# A helical minibinder against an archaeal Mrr-domain protein

The starting design is an 84-residue helical minibinder that sits against the strands, loops and one helix of its target, a type IV restriction endonuclease Mrr domain-containing protein from Candidatus Bathyarchaeota archaeon.

Target sequence: MASPYIKGRAFEHYVKRKLEAREWIVTRSRGSRGVFDLLAVRNGEIMLIQCKWNNFIDEEERRNLLVKALKAGGIPVLATHINGKVKLIDIRNGKQIKI

Starting binder sequence: MEDIEEVLEVIKEKFKNNNFNFSVSTMITLFKRLGLPVEEFLESLGEKIEKMDDGDPDEDQREFMKGLEKAVEKIIKKHLEKEE

Predicted complex (target, then binder):
């Protein structure tokens, strides 16, 4: 079983590569505030993405992501791993985002 | 558009007259056309998003857009003026 810390970094990189393969321009957050891990932009769509391998985002993290995404006009996204598949979930409504 | 000042005025107009999502898309298109570093723009965008304060939402968005506009102008001046 891989360390959660190592898996988290590898997962973030994997999500970034997956999005780039679908023409998203992706950058990693440089801030220490932890609001999002990735920022992705395509055709005027903006996603602020938290990467959580175990499909869990705590209430404070969720609220911060929602607030910043609302102010920036972007989509607050949880990138997670479910049943062997990476899924991007719009945390406003729980629906999966098709990339 | 050969004049840096004309480019900067176009940028001011785009930030003034358009919503956030349209302005971001326009800047990416403009950066690609001018050979400017899109990655540097996105880094600035992310930084501004993280630094938004908890205040009046309308005031925060206006300050955010103004800060982003200035960051874009700085990138453009840095890279276009180097070609002189």

On binder helix 2, F20, V24 and I28 cover target I46, A72 and V41. Along helix 3, V38, L42, L45 and I49 follow a mostly nonpolar track across target I25, L39 and F36. Binder E43 pairs with target R30, binder E50 reaches into the loop around target G31, and binder D54 and D60 form salt bridges with target K71.

All structures and binding effects here are computed, and none has been checked by experiment. Each step makes replacements in the template, the best binder so far.

## Helix 3 and its neighbors

Q: What does F22->K/E39->Q/M52->V do to the starting design?

A: Predicted affinity rises, and this becomes the template. Binder Q39 hydrogen-bonds to target T27 and the backbone of target V26, where E39 had no lasting partner; an amide can donate hydrogen bonds that a carboxylate cannot. The shorter V52 keeps target K68 and K71 but leaves target A72, and position 22 stays off the interface. Binder D54 loses its salt bridge. Q39 is a plausible contributor, though no replacement is isolated.

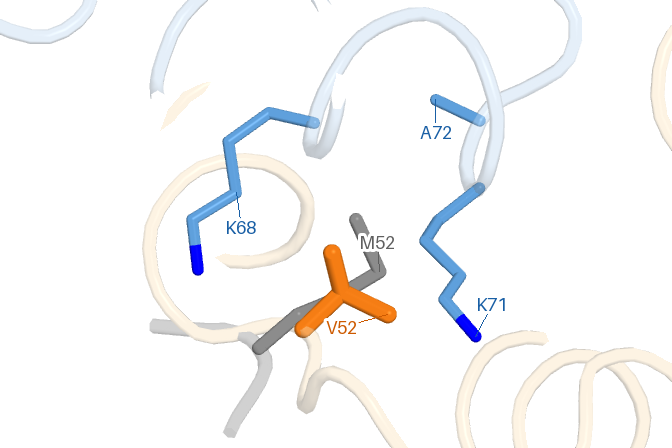
M52->V with target K68, K71 and A72, showing the old side chain in gray, the new in orange and target residues in blue. Here and below, any dashes link polar atoms that lie close in one sampled model; the description keeps to bonds found in a majority of the models.

Q: How does V24->A/E43->L/D56->S compare?

A: It is inferior by the score and is dropped. Binder L43 still rests against target R30 but cannot form glutamate's salt bridge. A24 retains target I46, while S56 gives up a faint touch on target K71. The missing charge pair may matter, as may the lost bond between binder Q39 and target T27.

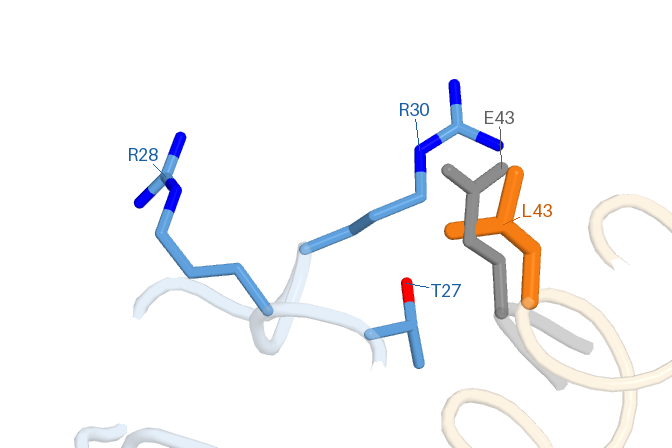
E43->L beside target T27, R28 and R30.

Q: What follows from I76->A in helix 4?

A: Predicted affinity rises, so A76 is carried forward. Neither side chain holds a contact with the target, but binder F64 now meets target A72. The smaller residue may let helix 4 settle differently, an indirect effect that the contacts cannot establish.

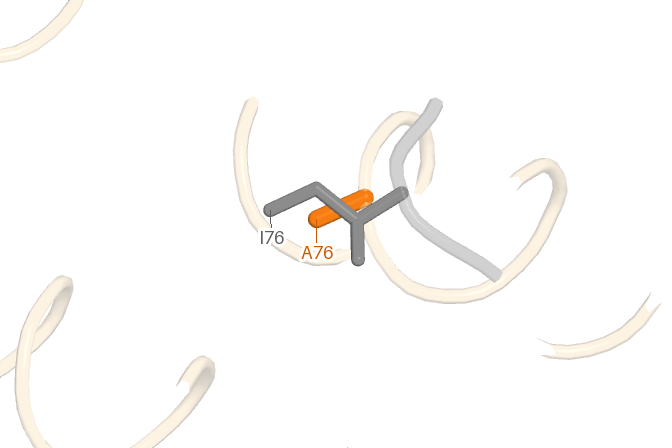
I76->A, with no target residue near enough to draw.

Q: How does E50->L/F64->L fare?

A: The score is about level, and the template stays. Binder L50 forfeits hydrogen bonds to target S29, G31 and R33 but still lies against target V35 and F36. L64 only grazes target K71 and A72. Nonpolar contact may make up for the lost bonds, or the two replacements may offset each other.

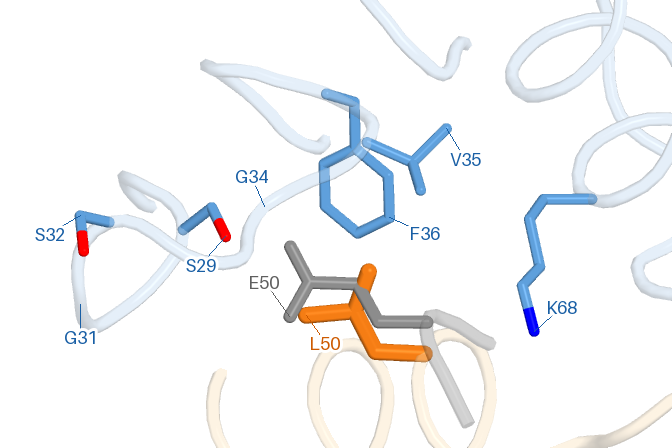
E50->L among target S29, G31, V35, F36 and K68.

Q: What happens with E47->P in helix 3?

A: Predicted affinity falls sharply, and E47 is kept. The glutamate forms a salt bridge with target R30, whereas the variant cannot be placed reliably on the target. Proline removes both the charge and a backbone hydrogen-bond donor, so it probably disturbs the helix as well.

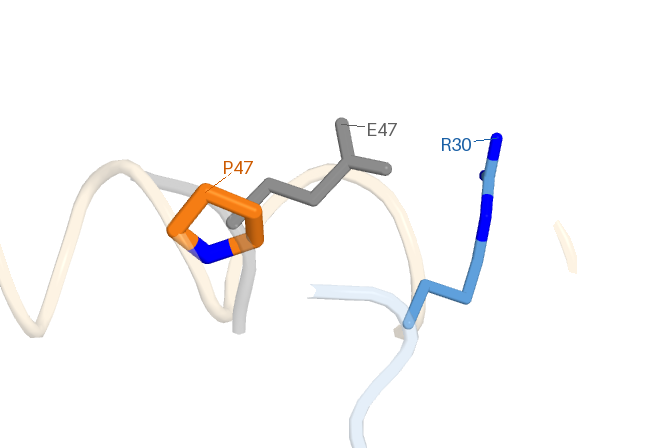
E47->P near target R30, with the variant laid onto the template's pose.

## The nonpolar face and its edges

Q: What is the effect of F20->Y in helix 2?

A: The variant is inferior by the score, so F20 stays. Tyrosine keeps target I46 and A72 but loses target G73, and binder F64 also parts from target A72. The added hydroxyl seems a poor fit for this largely nonpolar patch.

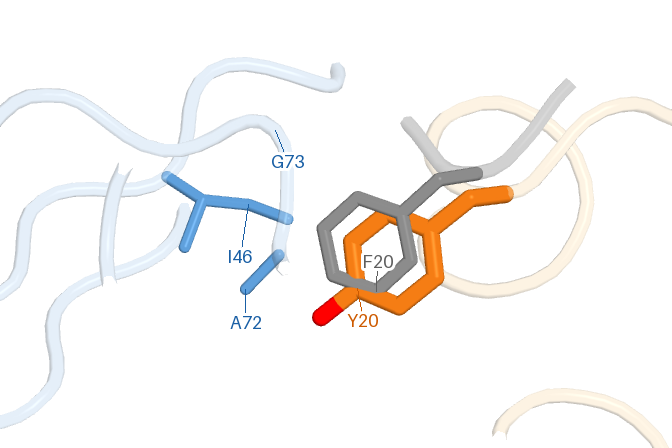
F20->Y against target I46, A72 and G73.

Q: Where does V24->I/Q39->N/F64->Y stand against the template?

A: It is far inferior by the score and is set aside. Binder N39, one carbon shorter than glutamine, loses the hydrogen bonds to target V26 and T27. I24 keeps target I46 but loses target V41, while Y64 still meets target A72. Reduced reach at position 39 is one possible cause.

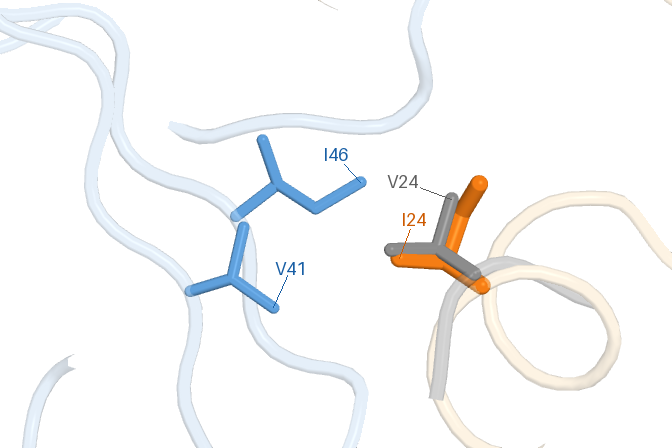
V24->I beside target V41 and I46.

Q: What comes of G46->M/Q61->T?

A: Predicted affinity falls steeply, leaving the template unchanged. Binder G46 lightly touches target F36 and L39, and Q61 bonds to the backbone of target K71. The variant has no dependable binding arrangement to inspect. Methionine might crowd the interface, or threonine might be too short for that bond.

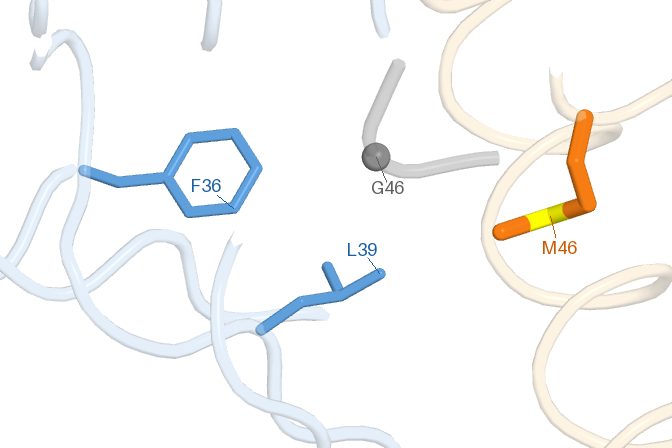
G46->M near target F36 and L39, overlaid on the template's pose.

Q: And V38->A/Q61->L?

A: This pair is far inferior by the score and is discarded. In the template, V38 covers target I25 and Q61 bonds to the target backbone. Alanine offers less surface and leucine has no polar tip, but the variant's placement is too uncertain to confirm either explanation.

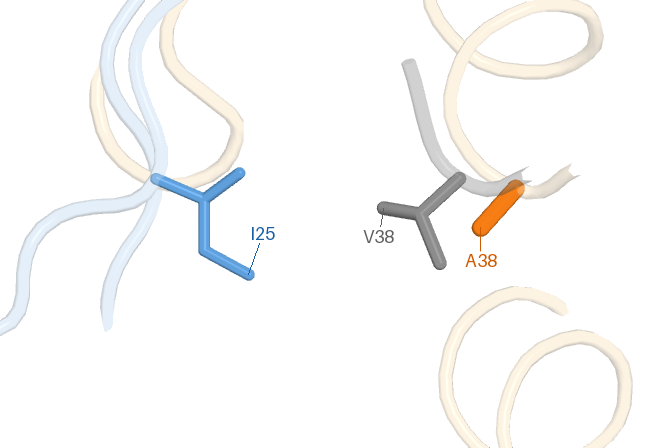
V38->A near target I25, overlaid on the template's pose.

## Around the target's R30 loop and K71 helix

Q: How does E43->Y/K51->W affect the design?

A: Predicted affinity falls, and neither replacement is kept. Binder Y43 contacts target R30 without a salt bridge. W51 leans on target R33, which lysine only brushed, and binder F64 loses target A72. Both uncharged replacements at position 43 accompany a decline, suggesting that the charge is useful, although neither occurs alone.

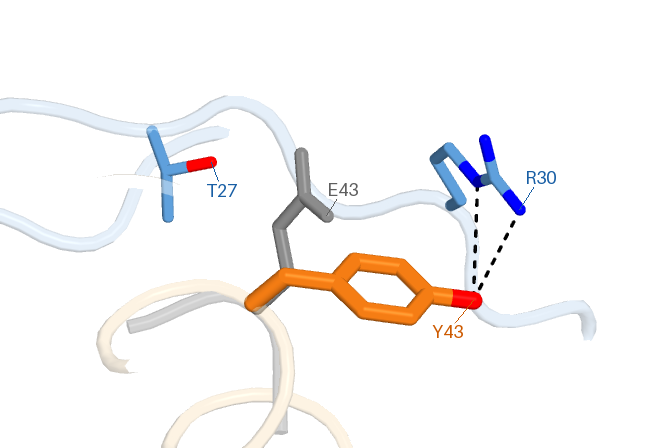
E43->Y beside target T27 and R30.

Q: What does E50->F do on its own?

A: Predicted affinity falls a long way, so E50 remains. Phenylalanine spreads across target G31, S32, R33 and V35 but makes none of glutamate's hydrogen bonds to that loop. Binder E43 also loses its salt bridge with target R30. Since leucine is tolerated in an earlier paired step, the ring's bulk or shape is a likelier problem than lost charge alone.

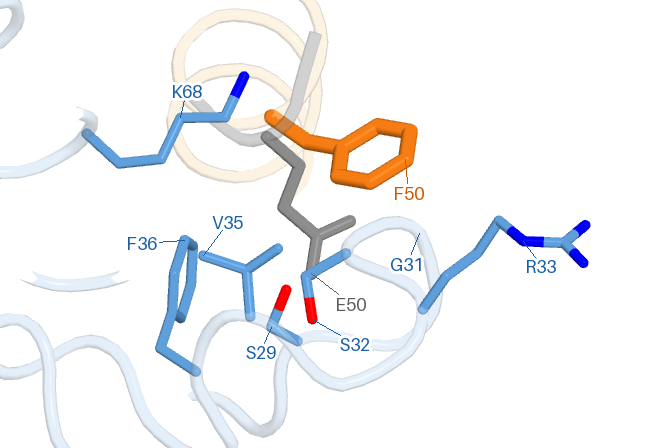
E50->F among target S29, G31, S32, R33 and V35.

Q: What is the result of G55->S/F64->L?

A: The pair is superior by the score and joins the template. In the binder's loop, S55 now brushes target K71, and D54 gains a salt bridge with target K68. L64 covers target A72 as phenylalanine did. A loop adjustment may help, but the credit cannot be divided between the replacements.

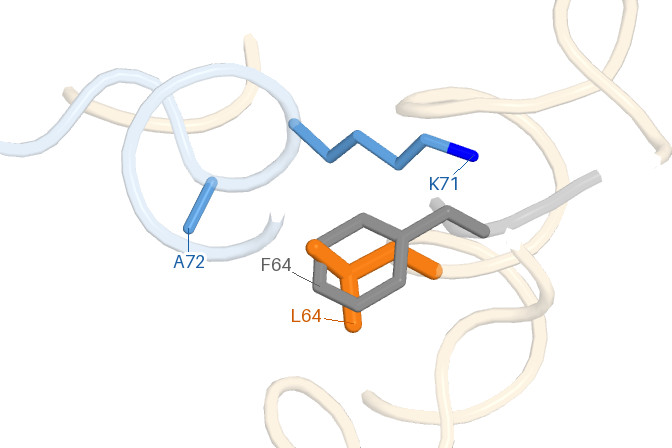
F64->L beside target K71 and A72.

Q: How does N21->T/K32->I/E50->Y turn out?

A: It is inferior by the score by a wide margin and is not adopted. Binder T21 touches target G44 but loses asparagine's bonds to the backbone of target G44 and G73. I32 gives up a slight contact with target I25. Y50 keeps target V35 and K68 while losing its hydrogen bonds to the loop. This fits a dislike of rings at position 50, though the other losses could contribute.

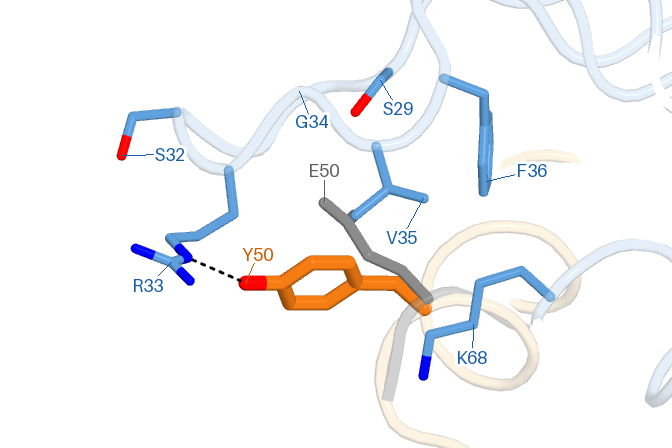
E50->Y among target S29, R33, G34, V35 and K68.

Q: What changes with D54->V/D60->A?

A: Predicted affinity rises, giving a new template. Salt bridges from binder D54 to target K68 and from binder D60 to target K71 both disappear. Instead, V54 bonds through its backbone to target K71, and A60 stays against that lysine. Binder I49 gains target F36 and K68, and binder P57 meets target L70, while E50 loses some loop contact. The new fit may outweigh the charge pairs, which often add little when exposed to water.

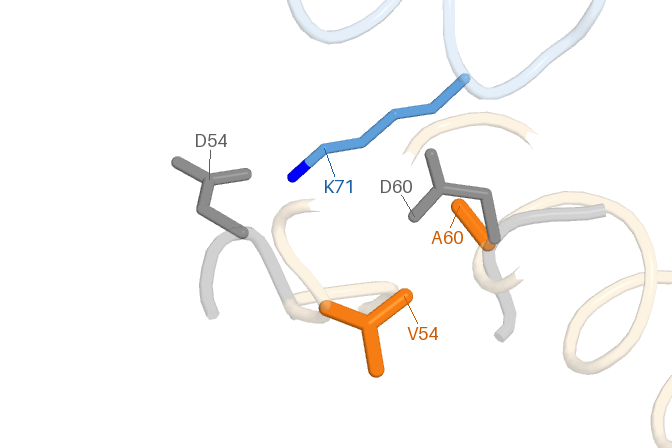
D54->V/D60->A around target K71, with the old binder laid onto the new pose.

Q: What does K51->I do in helix 3?

A: Predicted affinity is essentially unchanged, and the template keeps K51. Lysine skims target K68, and isoleucine skims target R33 and K68. Such marginal contact may explain why the exchange matters little.

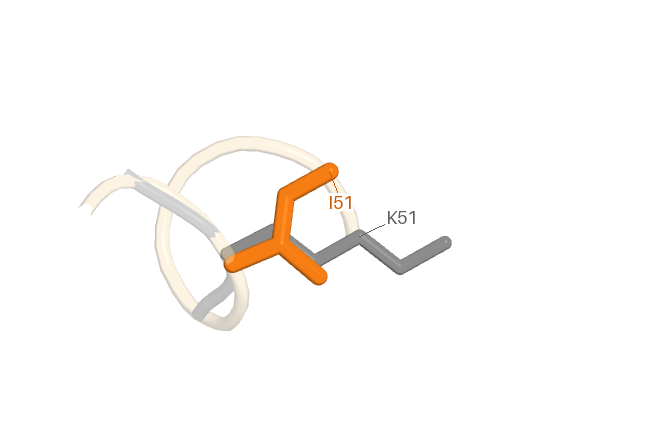
K51->I, with no target residue close enough to show.

## Helix 2 and the binder's loop

Q: How does V24->M/E50->L/V54->D compare with the template?

A: Predicted affinity falls greatly, and the variant is dropped. In the template, V24 meets target V41, E50 bonds to the backbone of target V35, and V54's backbone bonds to target K71. No trustworthy complex emerges for the variant, so contacts cannot explain the fall. L50 and D54 are each tolerated in earlier designs, which casts suspicion on M24 or on the combination.

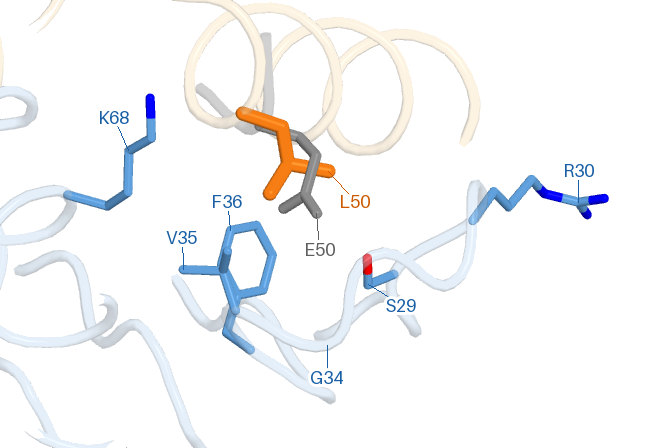
E50->L near target S29, R30, G34, V35, F36 and K68.

Q: What results from F20->E/S25->N/P57->F?

A: The variant is far inferior by the score, and the template stands. Binder F20 covers target I46 and A72, S25 grazes target N43 and G44, and P57 rests on target L70. Where the variant would sit is unclear. A charge in F20's nonpolar site is probably costly, but the other replacements may share the blame.

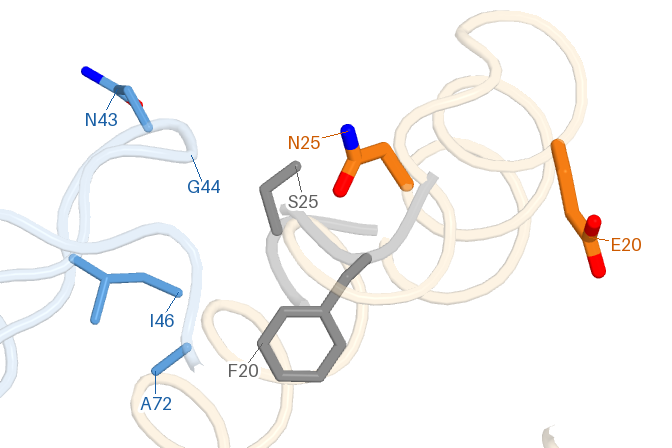
F20->E/S25->N near target N43, G44, I46 and A72, overlaid on the template's pose.

Q: What about D53->Q in the binder's loop?

A: Predicted affinity holds about steady, so D53 stays. Either residue makes only glancing contact with target K71, suggesting that the charge matters little here. Binder I49 gains target L39 without evident benefit.

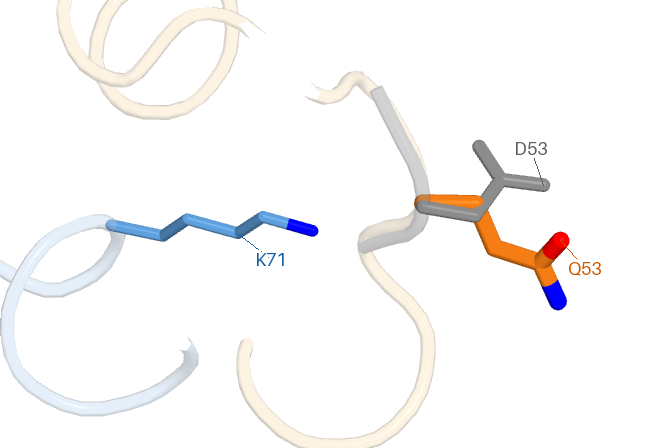
D53->Q beside target K71.

## The whole interface

The best design is the template produced by the D54->V/D60->A step. It carries F22->K/E39->Q/M52->V/D54->V/G55->S/D60->A/F64->L/I76->A, and its predicted affinity is far above that of the start.

Final binder sequence: MEDIEEVLEVIKEKFKNNNFNKSVSTMITLFKRLGLPVQEFLESLGEKIEKVDVSDPDEAQRELMKGLEKAVEKIAKKHLEKEE

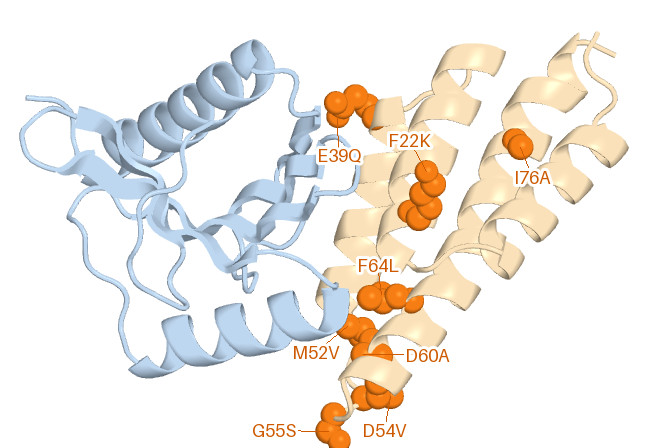
The final complex, with the target pale blue, the binder pale orange and side chains that differ from the start as orange spheres.

The predictions favor a nonpolar face of well-matched side chains. Binder F20 and L64 meet target A72, with F20 also covering target I46. Binder V24, I28, V38, L42 and L45 cover the target's strands, and I49 reaches target F36.

Around that face, the favored designs use amides to bond to the target backbone: binder N21 to target G44 and G73, Q39 to target V26, and Q61 to target L70. They keep glutamates at binder positions 43, 47 and 50, toward the target's R30 loop. Near target K71, they favor backbone hydrogen bonds and the compact, uncharged binder residues V52, V54 and A60, although this evidence comes from combined replacements.

The predictions argue most directly against proline at binder position 47, phenylalanine at 50 and tyrosine at 20. With less certainty, they also discourage removing the charge at 43, adding a charge at 20, enlarging 24 or 46, shortening 38 or 39, and losing the amide at 21 or 61.